# Mutating a nanobody against ribosomal protein L30

The starting design was a nanobody modelled against bacterial L30, a protein of the 50S ribosomal subunit.

Target sequence: MEKMIEIKLVRGLAARSKREKATVRSLGLRKPGQIVVRKADPCTLGMVRKVAHLVEVREVEGVEI

Starting nanobody: EVQLVESGGGLVQPGGSLRLSCAASGFTFSDYLMSWVRQAPGKGLEWIGTINDGGKTYYNPSLKSLVTISRDNSKNTLYLQMNSLRAEDTATYYCAAVDAGVRYVAISIFEYWGQGTTVTVSS

Modelled complex:
């Protein structure tokens, strides 16, 4: 187990900019309620920062498959 | 309807062994990562391990020497072998599933959960 982040999409995408939609999609999220787990690397944290108003993030224990 | 049904729990003496099974139905078993998770009374969920669609296993390092996970895709069944059991292994044991496409597993990612089977290790 290692420290990772859980990213949950909590807002709808219909009224969002093309850039915001692309960032959410790059995180692996498409619709509200979806959750992904990622390493907290700089690229991922940058994407999260850009869409911070659309997602909830928390630290979790996880494993790379 | 998706179902995961754990079985094989019960009372076991310290130092004993136990094999748990999880019968799966309602989805394409071979397309899923399968995991075991346990919850001791009054405690949070603890990940035990995951077996991928190709049979590779990943274990919680603190439990690795005590457990072995296997799967039989022809029987849609997941297994957990536990050895050298101690009172601290008393818990409800759950099987859980997530699509094999994920790269990272944490407890929150699992799509399907069983109801659990209870293991009591009594000294």
């Amino acid at each position: 187990m290692e420290k990772m982040i859980e990213i949950k999409l909590v807002r709808g995408l219909a009224a969002r900019s093309k850039r915001e939609k692309a960032t959410v999609r790059s995180l692996g999220l498409r619709k509200p309620g979806q959750i992904v787990v990622r390493k907290a690397d700089p690229c991922t944290l940058g994407m999260v920062r850009k869409v911070a108003h659309l997602v909830e993030v928390r630290e979790v224990e996880g494993v790379e498959i | 309807e998706v179902q995961l049904v754990e079985s094989g729990g019960g009372l076991v003496q310290p130092g004993g062994s136990l094999r748990l099974s999880c019968a799966a139905s309602g989805f394409t078993f071979s397309d899923y990562l399968m995991s075991w998770v346990r919850q001791a009374p009054g405690k949070g969920l603890e990940w035990i391990g995951t077996i991928n669609d190709g049979g590779k296993t990943y274990y919680n390092p603190s439990l690795k020497s005590l457990v072995t996970i296997s799967r039989d895709n022809s029987k849609n069944t997941l297994y957990l072998q536990m050895n050298s059991l101690r009172a601290e292994d008393t818990a409800t044991y759950y099987c859980a599933a997530v699509d094999a496409g994920v790269r990272y597993v944490a407890i929150s990612i699992f799509e399907y959960w069983g109801q659990g089977t209870t293991v009591t290790v009594s000294s």

The nanobody sat across the target's strands and its C-terminal tail, Val63 to Ile65, mainly using CDR3. Binder Arg103 formed a salt bridge with target Glu64, while the backbones of binder Arg103 and Val105 hydrogen-bonded to those of target Ile65 and Val63, respectively. Binder Tyr104 lay against target Met4, Val37, Arg38, Lys39 and Glu64. Further along, binder Ala106 touched target Val37, binder Ser108 hydrogen-bonded to target Glu6, and binder Ile109 rested on target Val36.

The binder's Leu33 (CDR1), Thr50 and Tyr58 (CDR2) and Val105 gathered around target Ile65, and its framework Trp47 met target Met1 and Val63.

All structures and binding changes here were computed, not measured. Each mutant was compared with the parent sequence, meaning the best design up to that point.

## Val105Leu and Ala106His

Predicted binding improved after Val105Leu and Ala106His. Binder Leu105 kept the backbone bond to target Val63 and the contact with Ile65, while binder His106 reached target Val60 instead of Val37. Binder Tyr58 gained target Val63, and binder Thr50 lost target Ile65. The larger side chains may have fitted the surface better, though neither could be credited alone. Both were carried forward.

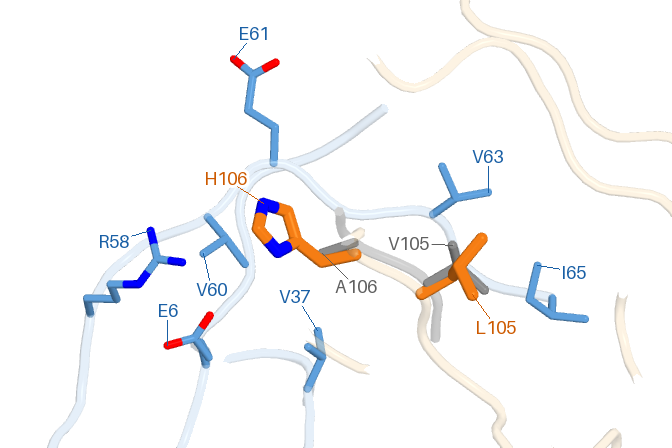
Val105Leu and Ala106His, with old side chains in gray, new ones in orange, and target residues including Val37, Val60, Val63 and Ile65 in blue. The close-ups each come from a single predicted structure, whose polar contacts are dashed; the text goes by what most predictions agree on, which may be fewer bonds.

## Val102Tyr and Arg103Lys

The Val102Tyr and Arg103Lys changes hurt modelled binding. Valine had only grazed target Ile65, whereas tyrosine lay against target Val36. Lysine preserved the backbone bond to target Ile65, which needs no particular side chain. Binder Tyr58 lost target Val63, which may have offset the new contact. The parent sequence stayed.

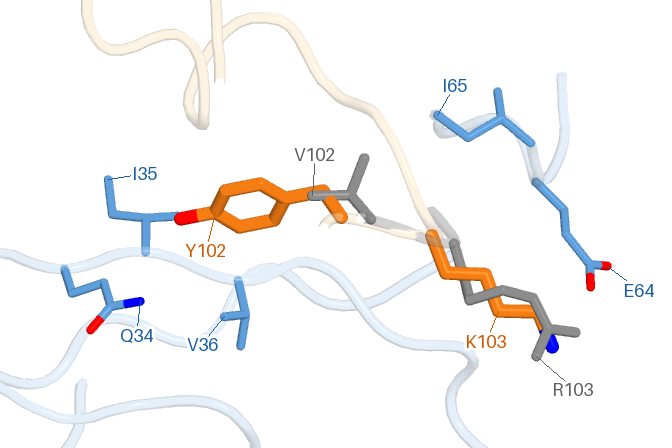
Val102Tyr and Arg103Lys beside target Val36, Glu64 and Ile65.

## Leu33Val and Tyr104Trp

Leu33Val with Tyr104Trp was a large predicted regression from the parent sequence and was dropped. Leucine had touched target Ile65, and tyrosine had spanned target Met4, Val37 to Lys39, and Glu64. The mutant could not be placed reliably, so its contacts were unknown. Valine may have been too short, or tryptophan too bulky.

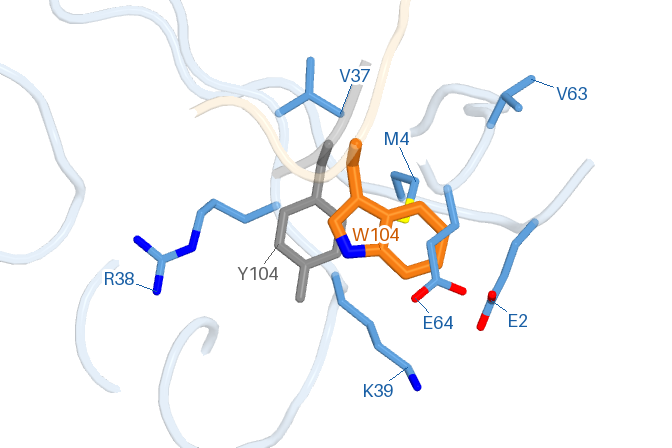
Tyr104Trp among target Met4, Val37, Arg38, Lys39 and Glu64.

## Val102Ala and Ile109Leu

The binder was altered by Val102Ala and Ile109Leu, and its modelled grip loosened greatly. In the parent sequence, which was retained, binder Val102 skimmed target Ile65 and binder Ile109 covered target Ile35 and Val36. No trustworthy arrangement emerged for the mutant, and the old contacts did not explain why such mild mutations cost so much.

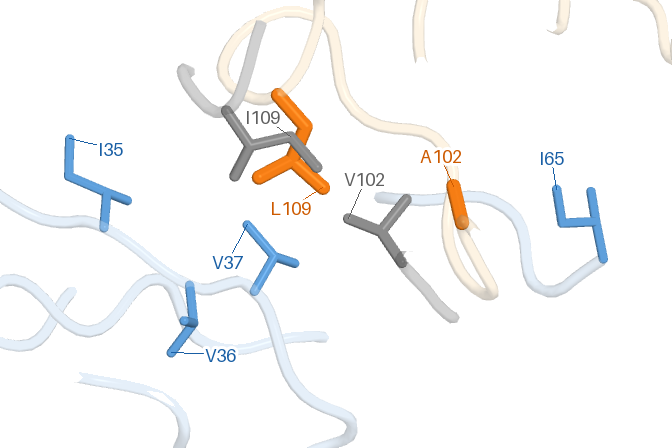
Val102Ala and Ile109Leu near target Ile35, Val36, Val37 and Ile65.

## Gly101Asp and His106Ala

Following Gly101Asp and His106Ala, computed binding was reduced, and neither was kept. Binder position 101 made no lasting contact with either side chain. Alanine traded target Val60 for Val37, while binder Leu105 gained a contact with target Val63. Losing histidine's reach may have mattered, but replacing a flexible glycine could also have strained CDR3.

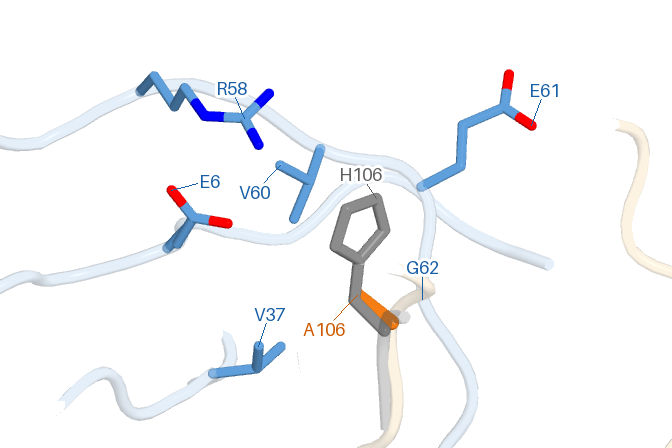
His106Ala with target Val37, Val60 and Glu61.

## Tyr104Phe and Ser108Gly

The Tyr104Phe and Ser108Gly mutant was predicted to lose much affinity and was discarded. Its position on the target was uncertain. Each mutation removed a hydroxyl, one from the ring lying between the target's strands and tail, the other from the serine that bonded to target Glu6 and touched Ile35. Either loss, or glycine's added flexibility, could have been responsible.

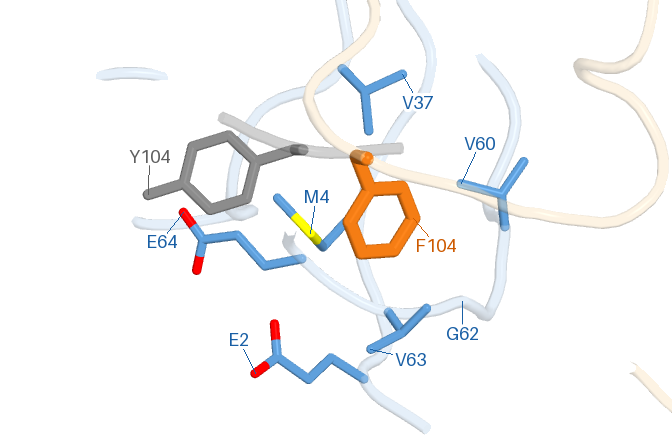
Tyr104Phe beside target Met4, Val37, Val63 and Glu64.

## Tyr58Pro and Ile109Thr

Predicted binding fell sharply after Tyr58Pro and Ile109Thr, so the parent sequence stood. Tyrosine had covered target Val63 and Ile65, but proline scarcely reached the latter. Threonine met target Val37 where isoleucine had met Ile35 and Val36. Both mutations plausibly left less of the target's nonpolar surface buried.

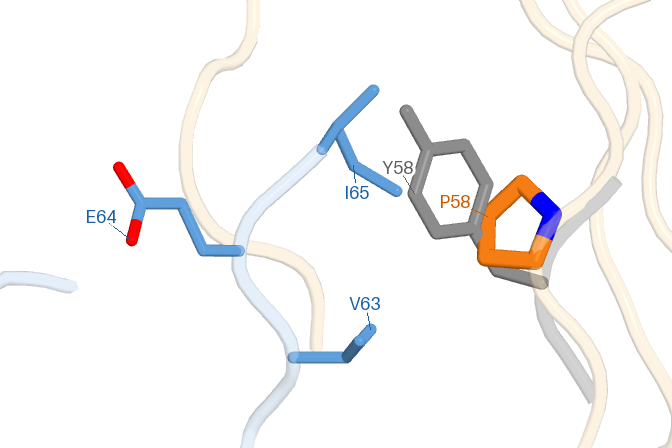
Tyr58Pro next to target Val63, Glu64 and Ile65.

## Leu33His and Ile109Leu

The Leu33His and Ile109Leu changes helped modelled binding, and both entered the parent sequence. Histidine maintained the contact with target Ile65. Binder Leu109 kept target Ile35 and exchanged Val36 for Val37, while binder Leu105 settled against target Val63. Leucine suits such a nonpolar patch, but Ile109Leu had fared badly alongside Val102Ala, suggesting that the accompanying mutation mattered.

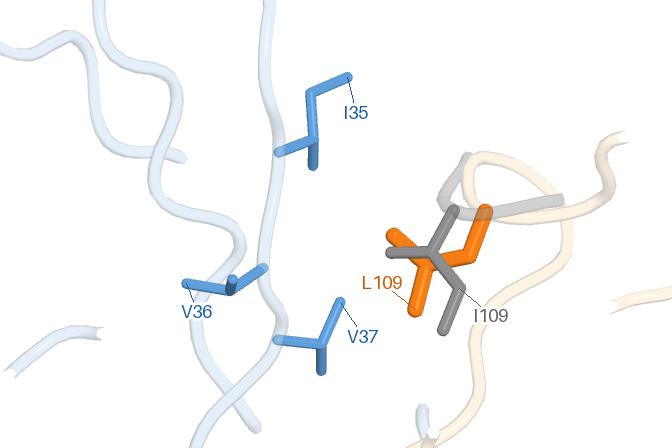
Ile109Leu against target Ile35, Val36 and Val37.

## Leu105His and Ser108Arg

Leu105His with Ser108Arg was a major computed setback and was rejected. No dependable complex was obtained. Histidine brought polarity where leucine had met the hydrophobic target Val63 and Ile65. Arginine could in principle pair with target Glu6, but may have been too long to replace serine's hydrogen bond.

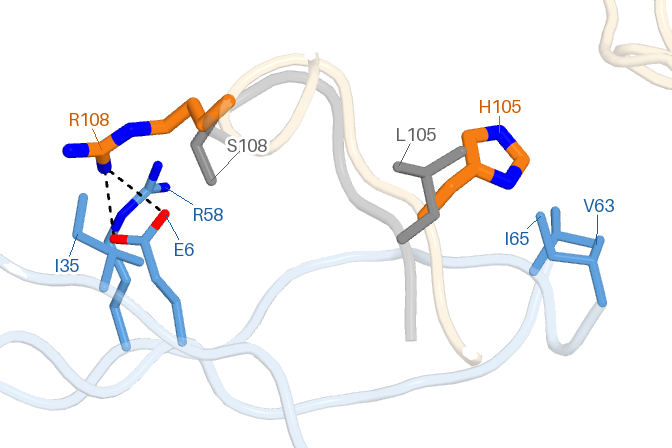
Leu105His and Ser108Arg with target Glu6, Arg58, Val63 and Ile65.

## Tyr104Asn and Leu109Ile

With Tyr104Asn and Leu109Ile, the binder's predicted grip weakened greatly, and the pair was set aside. The mutant's placement was unresolved. Isoleucine, replacing the leucine on target Ile35 and Val37, had served in earlier designs. Suspicion therefore leaned toward asparagine, which lacks tyrosine's broad ring, although it was not tested alone.

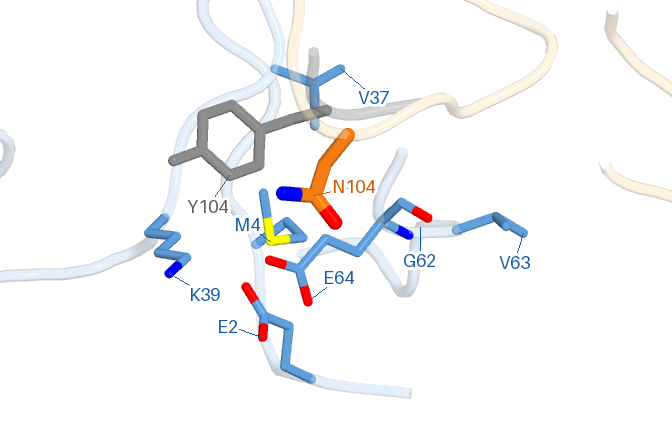
Tyr104Asn among target Met4, Val37, Lys39 and Glu64.

## Tyr58Asn and Leu105Gly

Following Tyr58Asn and Leu105Gly, expected binding was much reduced, leaving the parent sequence in place. Both original side chains had rested on target Ile65, and leucine also on target Val63. The mutant gave no reliable structure. It probably lost hydrophobic cover for the tail, and glycine may have loosened the backbone that bonded to it.

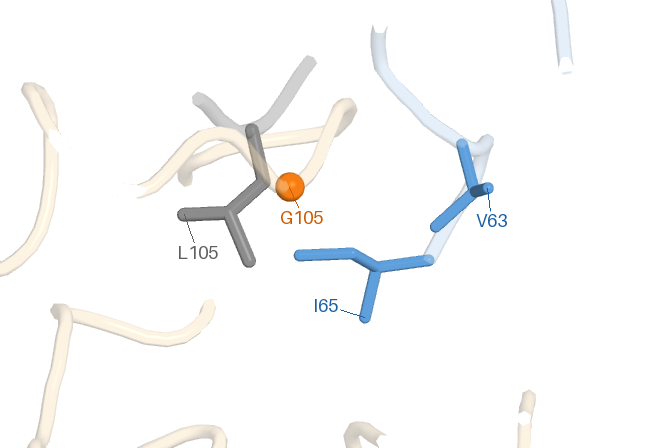
Leu105Gly beside target Val63 and Ile65.

## Tyr104Leu and Leu105Val

The Tyr104Leu and Leu105Val mutant was expected to lose a great deal of affinity and was not kept. Its contacts could not be assigned. Both new side chains were hydrophobic but smaller, suggesting that greasiness alone could not replace tyrosine's spread across the target's strands and leucine's fit against its tail.

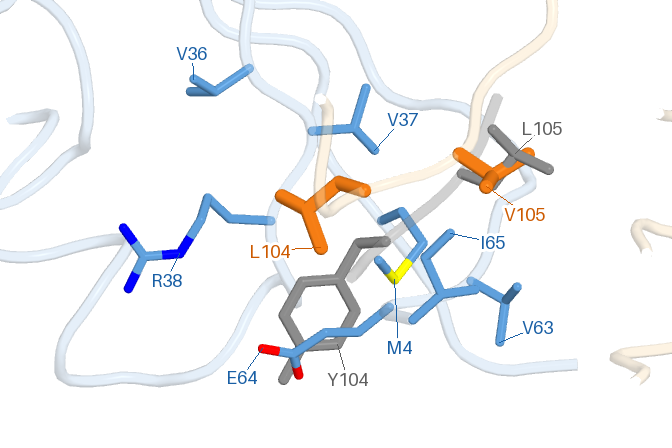
Tyr104Leu and Leu105Val with target Met4, Val37, Val63 and Ile65.

## Tyr104Arg and Leu109Phe

Computed binding dropped steeply after Tyr104Arg and Leu109Phe, and the parent sequence remained. No convincing binding geometry was found. Arginine may have been repelled near target Arg38 and Lys39, where tyrosine had sat, or phenylalanine may have crowded leucine's place on target Ile35 and Val37.

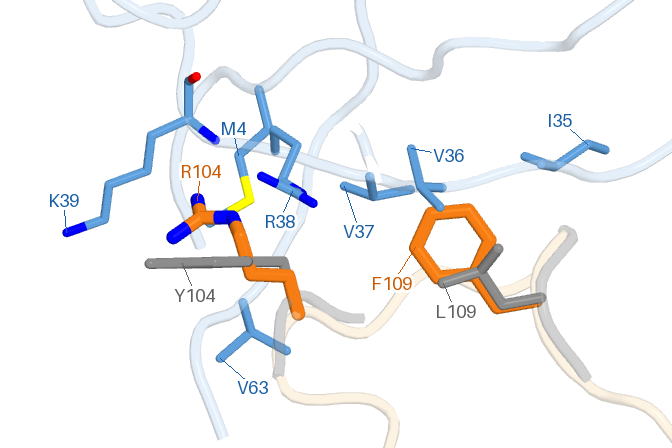
Tyr104Arg and Leu109Phe laid onto the earlier design's pose, near target Ile35, Val37, Arg38 and Lys39.

## His33Leu and His106Ala

The His33Leu and His106Ala reversions hurt predicted binding, so both histidines stayed. Leucine still touched target Ile65, while alanine again met target Val37 instead of Val60. This fitted a benefit from reaching target Val60, without separating the two histidines' contributions.

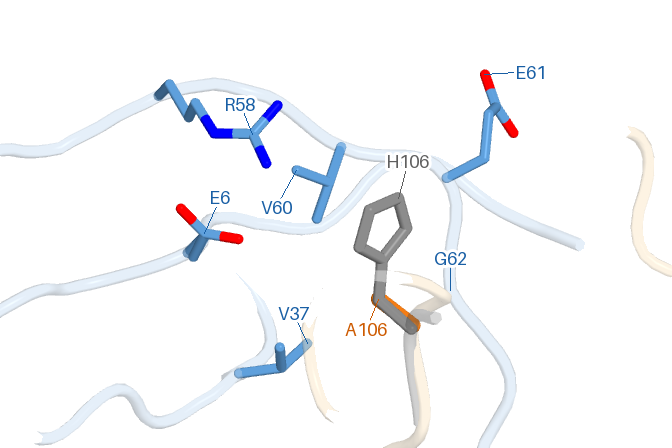
His106Ala near target Val37, Arg58 and Val60.

## Tyr58Trp and Ser108Ala

Tyr58Trp with Ser108Ala was a large modelled regression and was discarded. Tryptophan kept target Ile65 and added Val63. Alanine, however, lost serine's hydrogen bond and only brushed target Glu6 and Arg58. The missing bond was a plausible cause, though a cost from the larger ring could not be excluded.

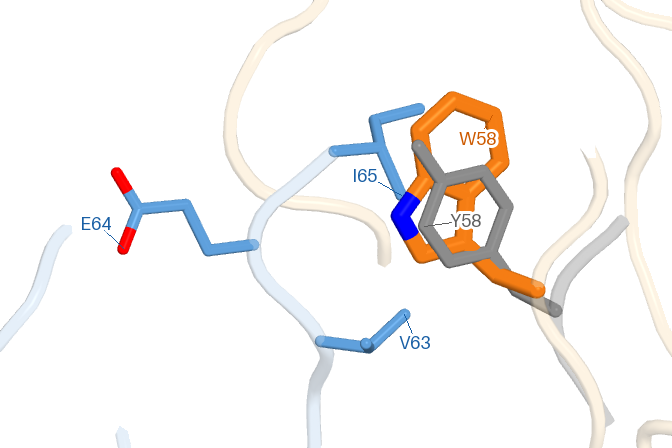
Tyr58Trp against target Val63, Glu64 and Ile65.

## Asp53Gln and Ser108Val

Altered by Asp53Gln and Ser108Val, the binder had a far looser predicted hold, and neither mutation was retained. The complex could not be modelled with confidence. Binder Asp53, in CDR2, had made no consistent target contact. Valine cannot donate serine's side-chain hydrogen bond to target Glu6, which again pointed to that interaction.

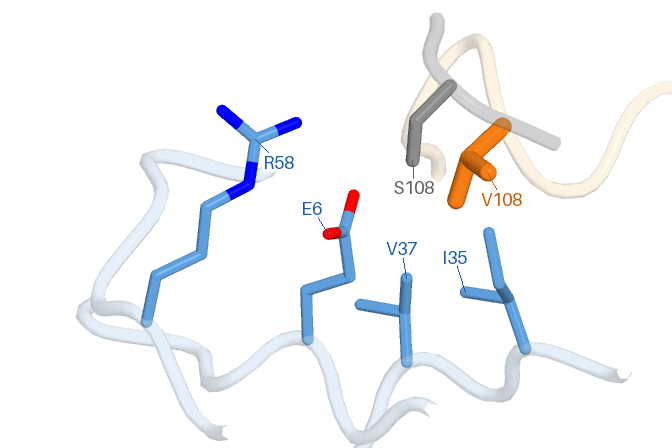
Ser108Val with target Glu6, Ile35, Val37 and Arg58.

## Leu105Val and His106Ser

Following Leu105Val and His106Ser, computed binding was greatly reduced, and the parent sequence stood. Valine kept the backbone bond to target Val63 and the contact with Ile65, but no longer nestled against Val63. Serine left target Val60 for Val37 and hydrogen-bonded to the backbone of target Glu61. The new bond apparently did not repay the lost packing.

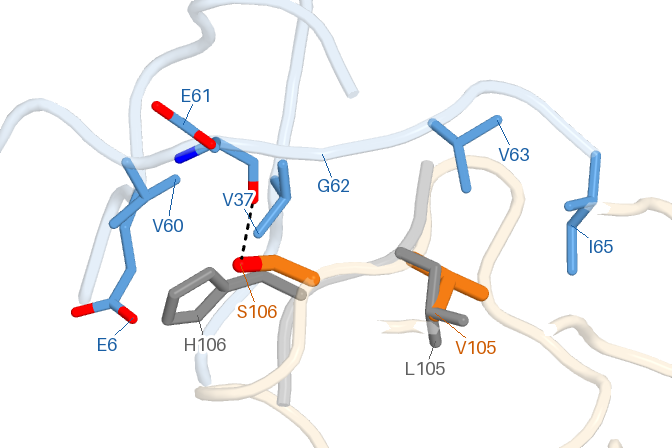
Leu105Val and His106Ser beside target Val37, Val60, Glu61, Val63 and Ile65.

## The final design and what this target wants

The best design carried Leu33His, Val105Leu, Ala106His and Ile109Leu. It was predicted to bind far better than the start, with moderate confidence in its interface.

Final nanobody: EVQLVESGGGLVQPGGSLRLSCAASGFTFSDYHMSWVRQAPGKGLEWIGTINDGGKTYYNPSLKSLVTISRDNSKNTLYLQMNSLRAEDTATYYCAAVDAGVRYLHISLFEYWGQGTTVTVSS

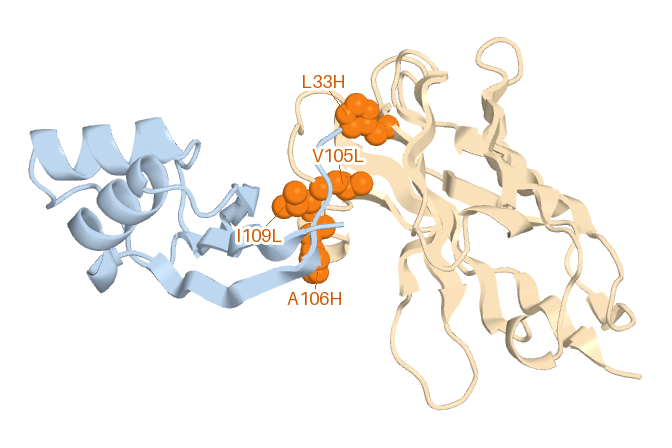
The whole final complex, with the target in pale blue, the binder in pale orange, and side chains that differ from the start as orange spheres.

Because mutations came in pairs, preferences at single positions remained inferences. The predictions favored a binder that held the target's tail and strands together. At the tail, that meant backbone hydrogen bonds from binder positions 103 and 105, a salt bridge from binder Arg103 to target Glu64, and cover for target Val63 and Ile65 from the binder's Leu105 and the rings of His33, Trp47 and Tyr58.

On the strands, the predictions favored tyrosine at binder position 104, histidine at 106 to reach target Val60, a small hydrogen-bond donor such as serine at 108 for target Glu6, and an aliphatic side chain at 109, best as leucine alongside binder His33. They disfavored every pair that replaced binder Tyr58, Tyr104 or Ser108, even conservatively, along with those that made position 105 smaller or polar, shortened 106, or put a polar or aromatic side chain at 109.